# Tuning a minibinder for an AsnC/Lrp ligand-binding domain

The starting design is a 78-residue minibinder that lays a strand along one of its target's strands, with a helix and a loop resting alongside. The target is a bacterial protein containing the ligand-binding domain of an AsnC/Lrp transcription regulator. All structures and binding effects here are computed predictions, not laboratory findings.

Target sequence: MGKEVGYLDNEETKDLKQIAEVFLLINVVSGKEDSVARKLMRVPEIRKVHIVLGGYDLIAVMEVERGFIKPAADKVAEILKAKVRKIAGISHTETLIPVSSKVK

Starting binder: MSFEELRREIERLGEELRRLAERGEAASPEALRVRRRLLRLARELRRRGGRFPLYVLVTYDPDGSEPQPPRIRAERAR

Here is the predicted structure of the unmutated complex.
Amino acid sequence: MGKEVGYLDNEETKDLKQIAEVFLLINVVSGKEDSVARKLMRVPEIRKVHIVLGGYDLIAVMEVERGFIKPAADKVAEILKAKVRKIAGISHTETLIPVSSKVK
Amino acid sequence: MSFEELRREIERLGEELRRLAERGEAASPEALRVRRRLLRLARELRRRGGRFPLYVLVTYDPDGSEPQPPRIRAERAR
């Protein structure tokens, strides 16, 4: 069986790797930054957590599989409800789903 | 503590965190104490209307329990 050759492969397939990188912007109860970060690291989809100085307290980097029929936003919402929103100490979350990501 | 004193102390603590990271001590109890004080003061400055560029103070990775050394890239606020 031969591999399919397509010009779209060079421009779109990088965005179709089945993995979406998503950023959670998180505020926590004062003093809970490290404990919440450690609990977030137990979530399999979360690759790393940054404790930051800025308008938010934490930035979590998630990787989610793009479903064949389900967009990444739906997957993120499921993970948030099932795993993230249950963590004590989180006061607010926002989700950023980049349209595309470029890696140097 | 005045707004400017808060800002200066936050910047000093950020510098201290950077020096600890350069010595390989980013996961030490000392770094944790400095980070916690920095975050407490930063919340107070923000409550007073202060703002910061985004700085990463520490990174937790999925394969390790130890934070990575902070990577602080500071520009002067304008």

Binder residues 57–60 pair with the target strand around V49 and I51. The binder's second helix meets target E33, D34 and D57, and both that helix and the following loop cover target L53. Each round makes substitutions in the parent, the best binder so far, and is judged against it.

## Round 1

What does P62→A do just past the binder's strand, where proline rests against target M41?

The modelled interface deteriorates. Alanine has the backbone NH that proline lacks, and it forms a backbone hydrogen bond with target R47 while leaning against that residue. However, the M41 contact goes, and binder Y60 leaves target I51. These losses may outweigh the gain here.

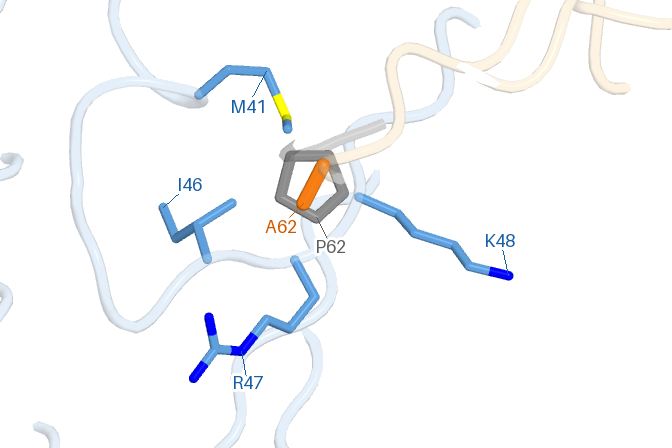
P62→A near target M41, R47 and K48, with the old side chain gray, the new one orange and target residues blue. Each close-up shows one of several predicted models, with close polar atoms joined by dashes; some don't hold up in repeat predictions, and the text doesn't count them.

## Round 2

How do P53→N, Y60→W and D61→Y fare together? Binder Y60 hydrogen-bonds to target D34 and nestles among A37, R38, M41 and I51, while the other two residues only graze the target.

The modelled interface deteriorates sharply, leaving no reliable pose. Tryptophan lacks tyrosine's hydroxyl and may be too bulky, though any of the three substitutions could be responsible.

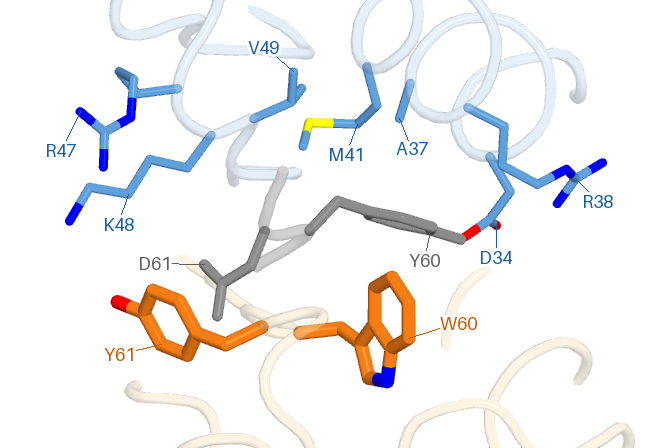
Y60→W and D61→Y near target D34, M41 and K48, with the variant overlaid on the parent's pose.

## Round 3

What follows from V56→P and Y60→K? The loop valine touches target H50, and the tyrosine lies against the target's helix.

Predicted binding is much weaker, and the binder has no dependable placement. Proline may distort the approach to the strand, and lysine would put a positive charge near target R38.

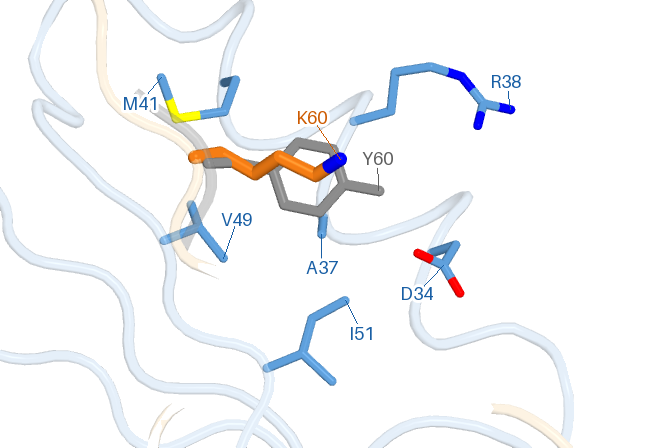
Y60→K among target D34, A37, R38 and M41.

## Round 4

What is the effect of L39→S, V56→A and D61→S? Binder L39 sits against target E33 and I51, V56 meets H50, and D61 makes only glancing contacts.

Predicted binding is weaker. All three new side chains merely brush the target, and binder R43 loses its salt bridge to target E33. Reduced nonpolar packing is a plausible cause.

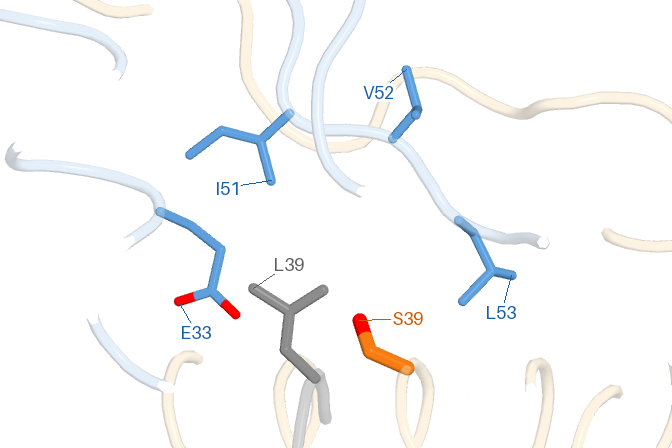
L39→S near target E33, I51, V52 and L53.

## Round 5

How does the binder's loop respond to F52→P, where the phenyl ring lies against target L53?

The modelled interface deteriorates. Proline touches target G54 instead, and binder L54 loses target I59. The small ring probably cannot cover the leucine as phenylalanine does.

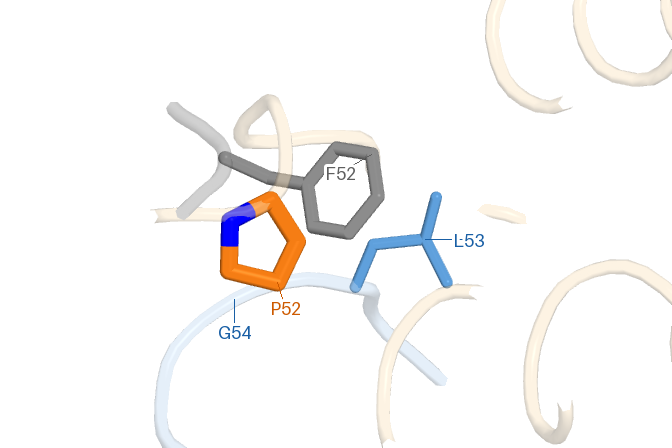
F52→P beside target L53 and G54.

## Round 6

What happens with F52→Y, L54→D and Y60→H? The old residues contact, respectively, target L53, target V52 and I59, and the target helix around D34 and M41.

Predicted binding is far weaker, with no trustworthy pose. Histidine may be too short to reach target D34, but its effect cannot be separated from the added polarity in the loop.

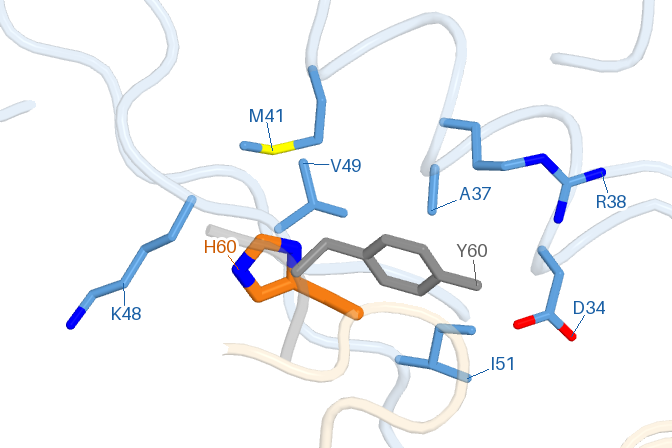
Y60→H near target D34, R38 and M41, with the variant overlaid on the parent's pose.

## Round 7

What comes of L39→A and R46→K in the binder's second helix? The leucine contacts target E33 and I51, while the arginine skims G54 and G55.

The modelled interface deteriorates severely, and no convincing pose emerges. Lysine preserves the charge, so the lost leucine bulk is the likelier cause, consistent with round 4.

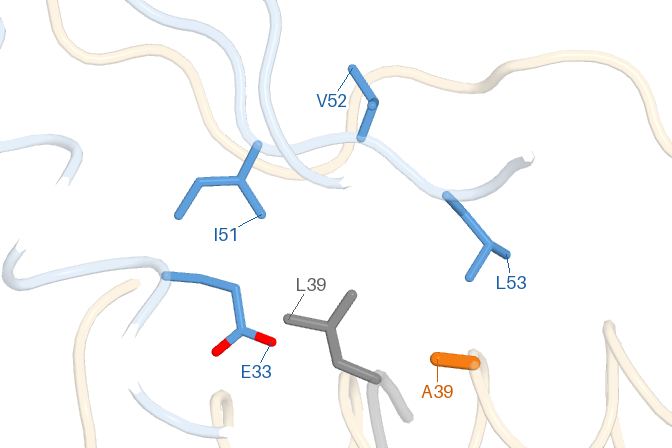
L39→A near target E33, I51 and L53.

## Round 8

Where do R46→H and Y60→V lead? The arginine is at the fringe of the site, while the tyrosine uses both its side chain and a backbone hydrogen bond to target V49.

Predicted binding is weaker. Histidine settles against target G55. Valine keeps the V49 bond and the M41 contact but gives up target D34, A37, R38 and I51. Strand pairing apparently cannot make up for the missing ring and hydroxyl.

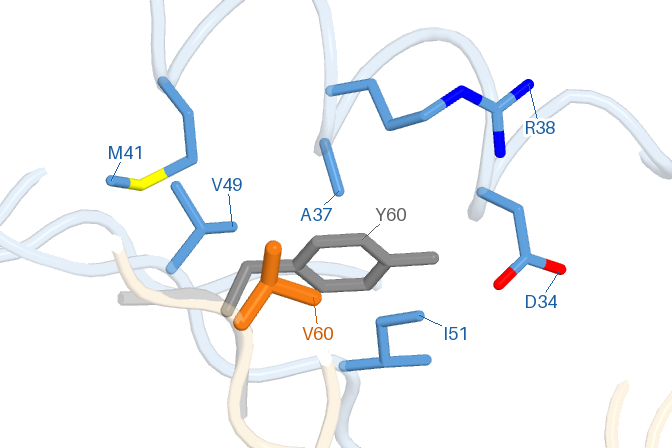
Y60→V near target D34, M41 and V49.

## Round 9

What does R43→E do? This binder arginine forms salt bridges with target E33 and D57 and hydrogen-bonds to S30 and the backbone of V28.

The modelled interface deteriorates greatly. Glutamate retains only a hydrogen bond to target S30. The charge reversal removes the salt bridges and probably adds repulsion from the acidic patch.

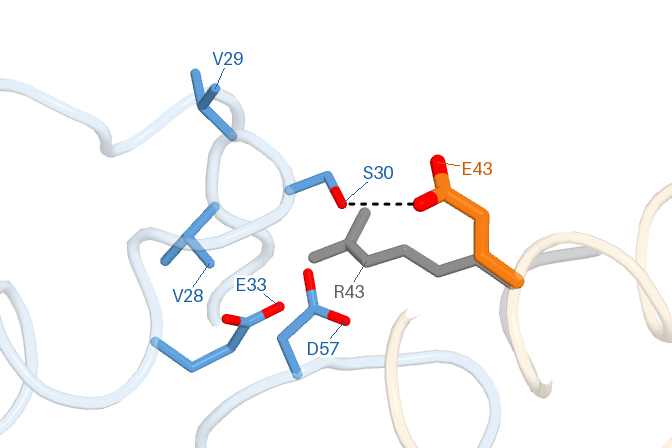
R43→E near target S30, E33 and D57.

## Round 10

How do L32→M and L57→M compare with the parent? Binder L32 grazes target D34, while L57 pairs its backbone with I51 and touches L53.

Predicted binding is essentially unchanged, and the parent stays. Binder M32 remains peripheral, and M57 keeps the leucine's contacts while adding target V52. Methionine seems a comparable nonpolar stand-in.

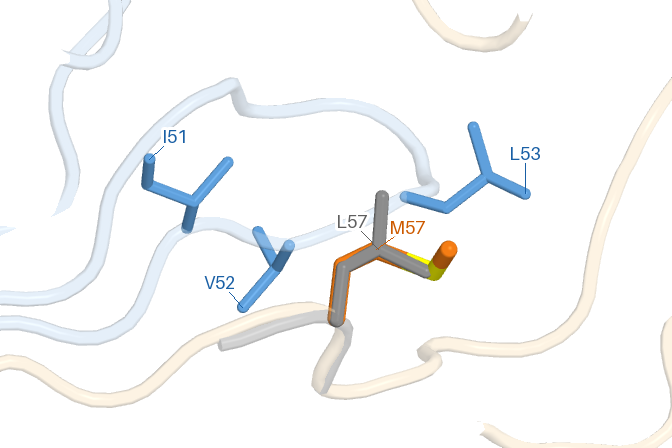
L57→M beside target I51, V52 and L53.

## Round 11

What is the result of F52→G, which removes the binder side chain lying against target L53?

Predicted binding becomes much weaker, and the binder cannot be placed with confidence. Glycine offers no side-chain packing and may loosen the loop. Together with round 5, this suggests that the position needs a large nonpolar group.

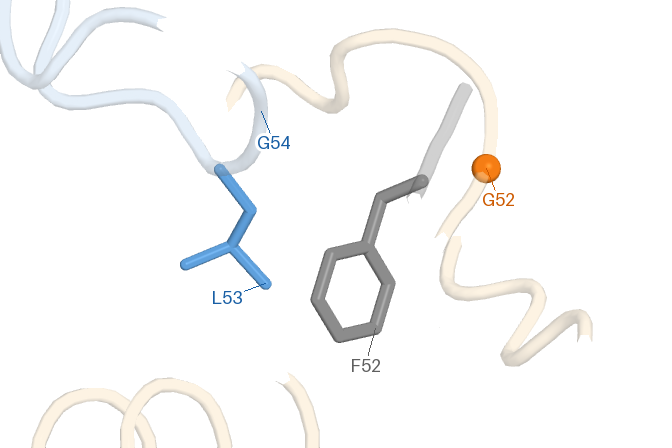
F52→G beside target L53 and G54.

## Round 12

What does V58→Y change? Valine in the binder's strand meets target I51 through both its side chain and backbone hydrogen bonding.

The modelled interface improves, and this variant becomes the parent. Tyrosine keeps the backbone pairing but not the side-chain contact, while binder Y60 gains a hydrogen bond to target R38. The benefit may be indirect, as the contacts of Y58 itself do not explain it.

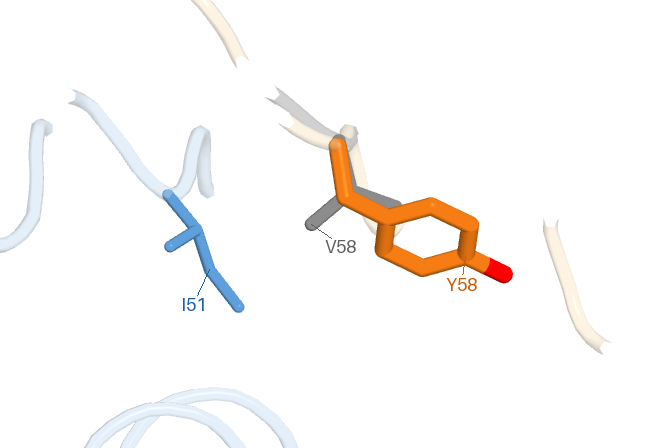
V58→Y beside target I51.

## Round 13

How do R36→H and Y55→R fare? Binder R36 sits near the similarly charged target R38, and Y55 both hydrogen-bonds through its backbone to target L53 and rests against it.

Predicted binding is far weaker. Histidine makes no lasting contact, and R55 keeps only the backbone bond. Binder L38 and A42 leave target L53 as L45 arrives, suggesting that the helix shifts unfavorably. Which substitution drives this is unclear.

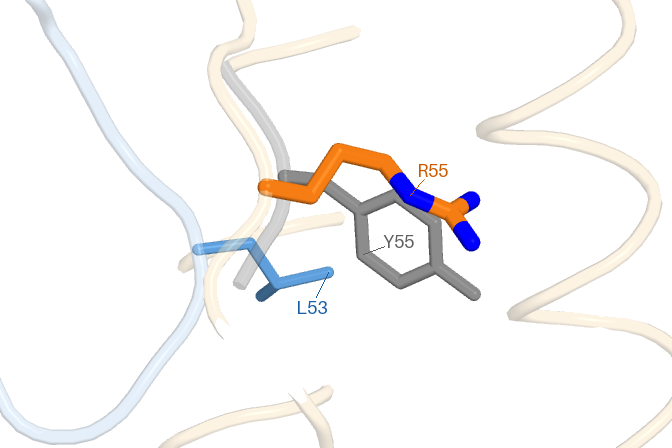
Y55→R beside target L53.

## Round 14

What follows from P53→A, L54→I and I72→D? Binder P53 brushes target L53, I72 leans on it, and L54 contacts target V52 and I59.

The modelled interface deteriorates sharply. Alanine stays marginal and isoleucine keeps the leucine's partners, but aspartate makes no stable contact. Binder L38 also leaves target L53, while I10 and L45 move in. A charge introduced near this nonpolar cluster may rearrange it, although the loop substitutions could contribute.

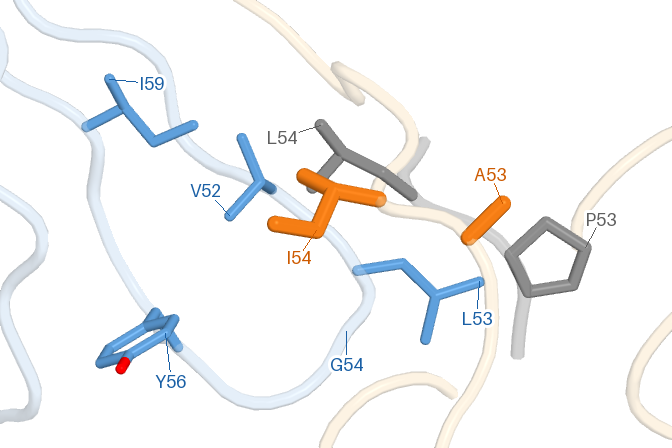
L54→I and P53→A near target V52, L53 and I59.

## Round 15

What happens with L32→E, Y55→A and P62→A together? The old residues rest against target D34, L53 and M41, respectively.

Predicted binding is stronger, and all three pass into the new parent. Binder E32 forms a salt bridge with target R38, despite lying near the acidic D34. Binder A55 keeps its backbone bond to target L53, A62 makes one to target R47, and D61 gains a salt bridge to target K48. The new charge pairs may explain the gain. Since P62→A was unfavorable alone, its value may depend on context, or the others may offset its cost.

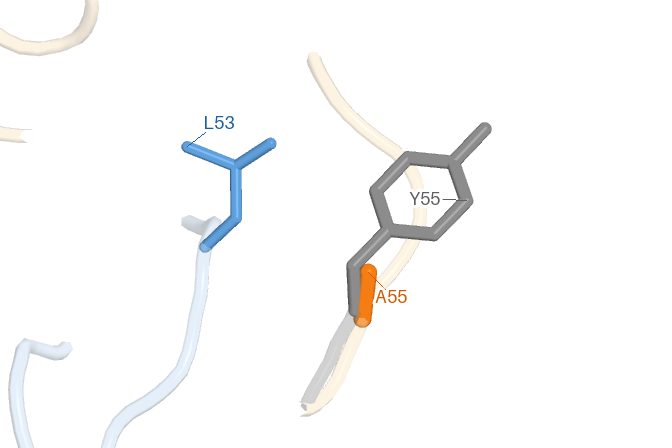
Y55→A beside target L53.

## Round 16

What do R43→A, L54→R and I72→L do? Binder R43 engages target S30, E33 and D57, L54 touches target V52 and I59, and I72 has no persistent contact in this parent.

The modelled interface deteriorates heavily. Binder A43 and L72 make no lasting contact, and R54 only skims target L53. Binder R46 picks up target D57, but R35 loses its salt bridge to target D34. Round 9 points to the loss of R43 as the likely main cause.

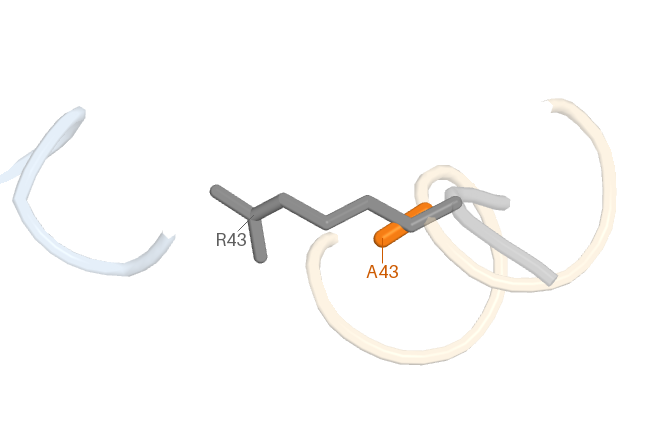
R43→A, with the parent binder overlaid on the new pose.

## Round 17

What is the effect of G14→L in the binder's first helix, where glycine has no regular contact with the target?

Predicted binding is much weaker. Leucine does not reach the target either, yet binder E32 loses its contacts with target D34 and R38. The added bulk may disturb the binder's own helix packing, with effects that spread to the interface.

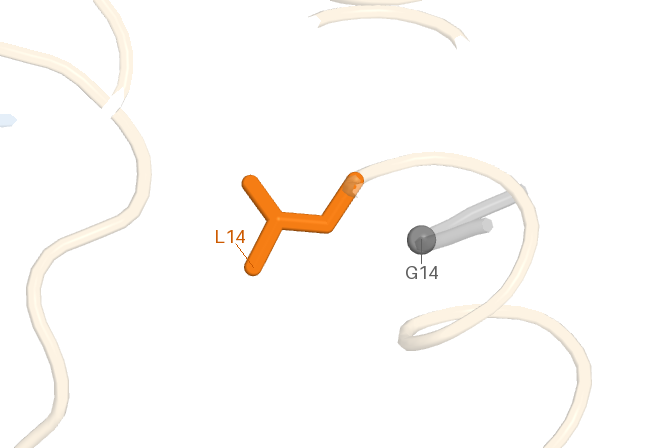
G14→L in the binder.

## Round 18

How do L54→E and Q68→P fare? Binder L54 lies against target V52 and I59, while Q68 makes no lasting contact.

The modelled interface improves, and both substitutions are kept. Glutamate only grazes target L53, proline stays clear of the target, and binder R46 gains contact with target G54. These contacts do not clearly explain the gain, and neither substitution can be credited alone.

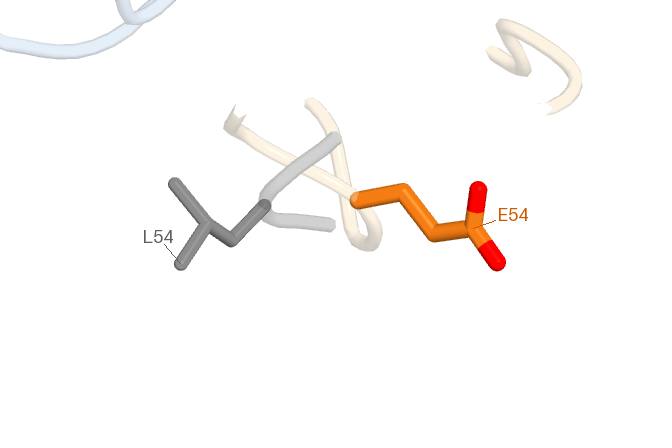
L54→E, with the parent binder overlaid on the new pose.

## What this target wants from a binder

The best design comes from round 18 and carries L32→E, L54→E, Y55→A, V58→Y, P62→A and Q68→P. Its interface is modelled with confidence, and its predicted binding is far stronger than that of the starting design.

Final binder: MSFEELRREIERLGEELRRLAERGEAASPEAERVRRRLLRLARELRRRGGRFPEAVLYTYDADGSEPPPPRIRAERAR

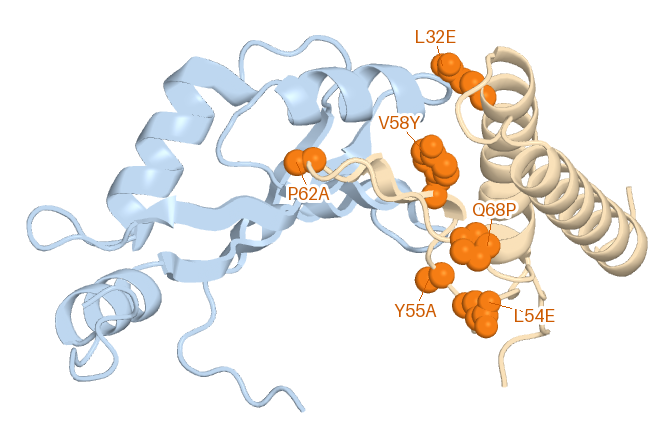
The final complex, with the target pale blue, the binder pale orange and side chains that differ from the start as orange spheres.

The predictions favor a binder strand that pairs with the target's backbone at V49 and I51, with tyrosines at binder positions 58 and 60. Y60 lies against target A37, R38 and M41 and hydrogen-bonds to D34, and every variant that replaces it fares worse.

They also favor sizeable nonpolar side chains around target I51 and L53: phenylalanine at binder position 52, leucine at 39, and leucine or methionine at 57. Positions 54 and 55 can give up their packing, at least in the combinations kept here.

Complementary charges surround this core. The clearest preference is for binder R43 facing target E33 and D57. The final model also pairs binder R35 with target D34, and binder E32, D61 and D63 with target R38, K48 and R47, respectively.

The predictions argue against reversing the charge at binder position 43, shrinking F52, L39 or Y60, and placing a bulky residue at 14, even though that position makes no steady contact with the target.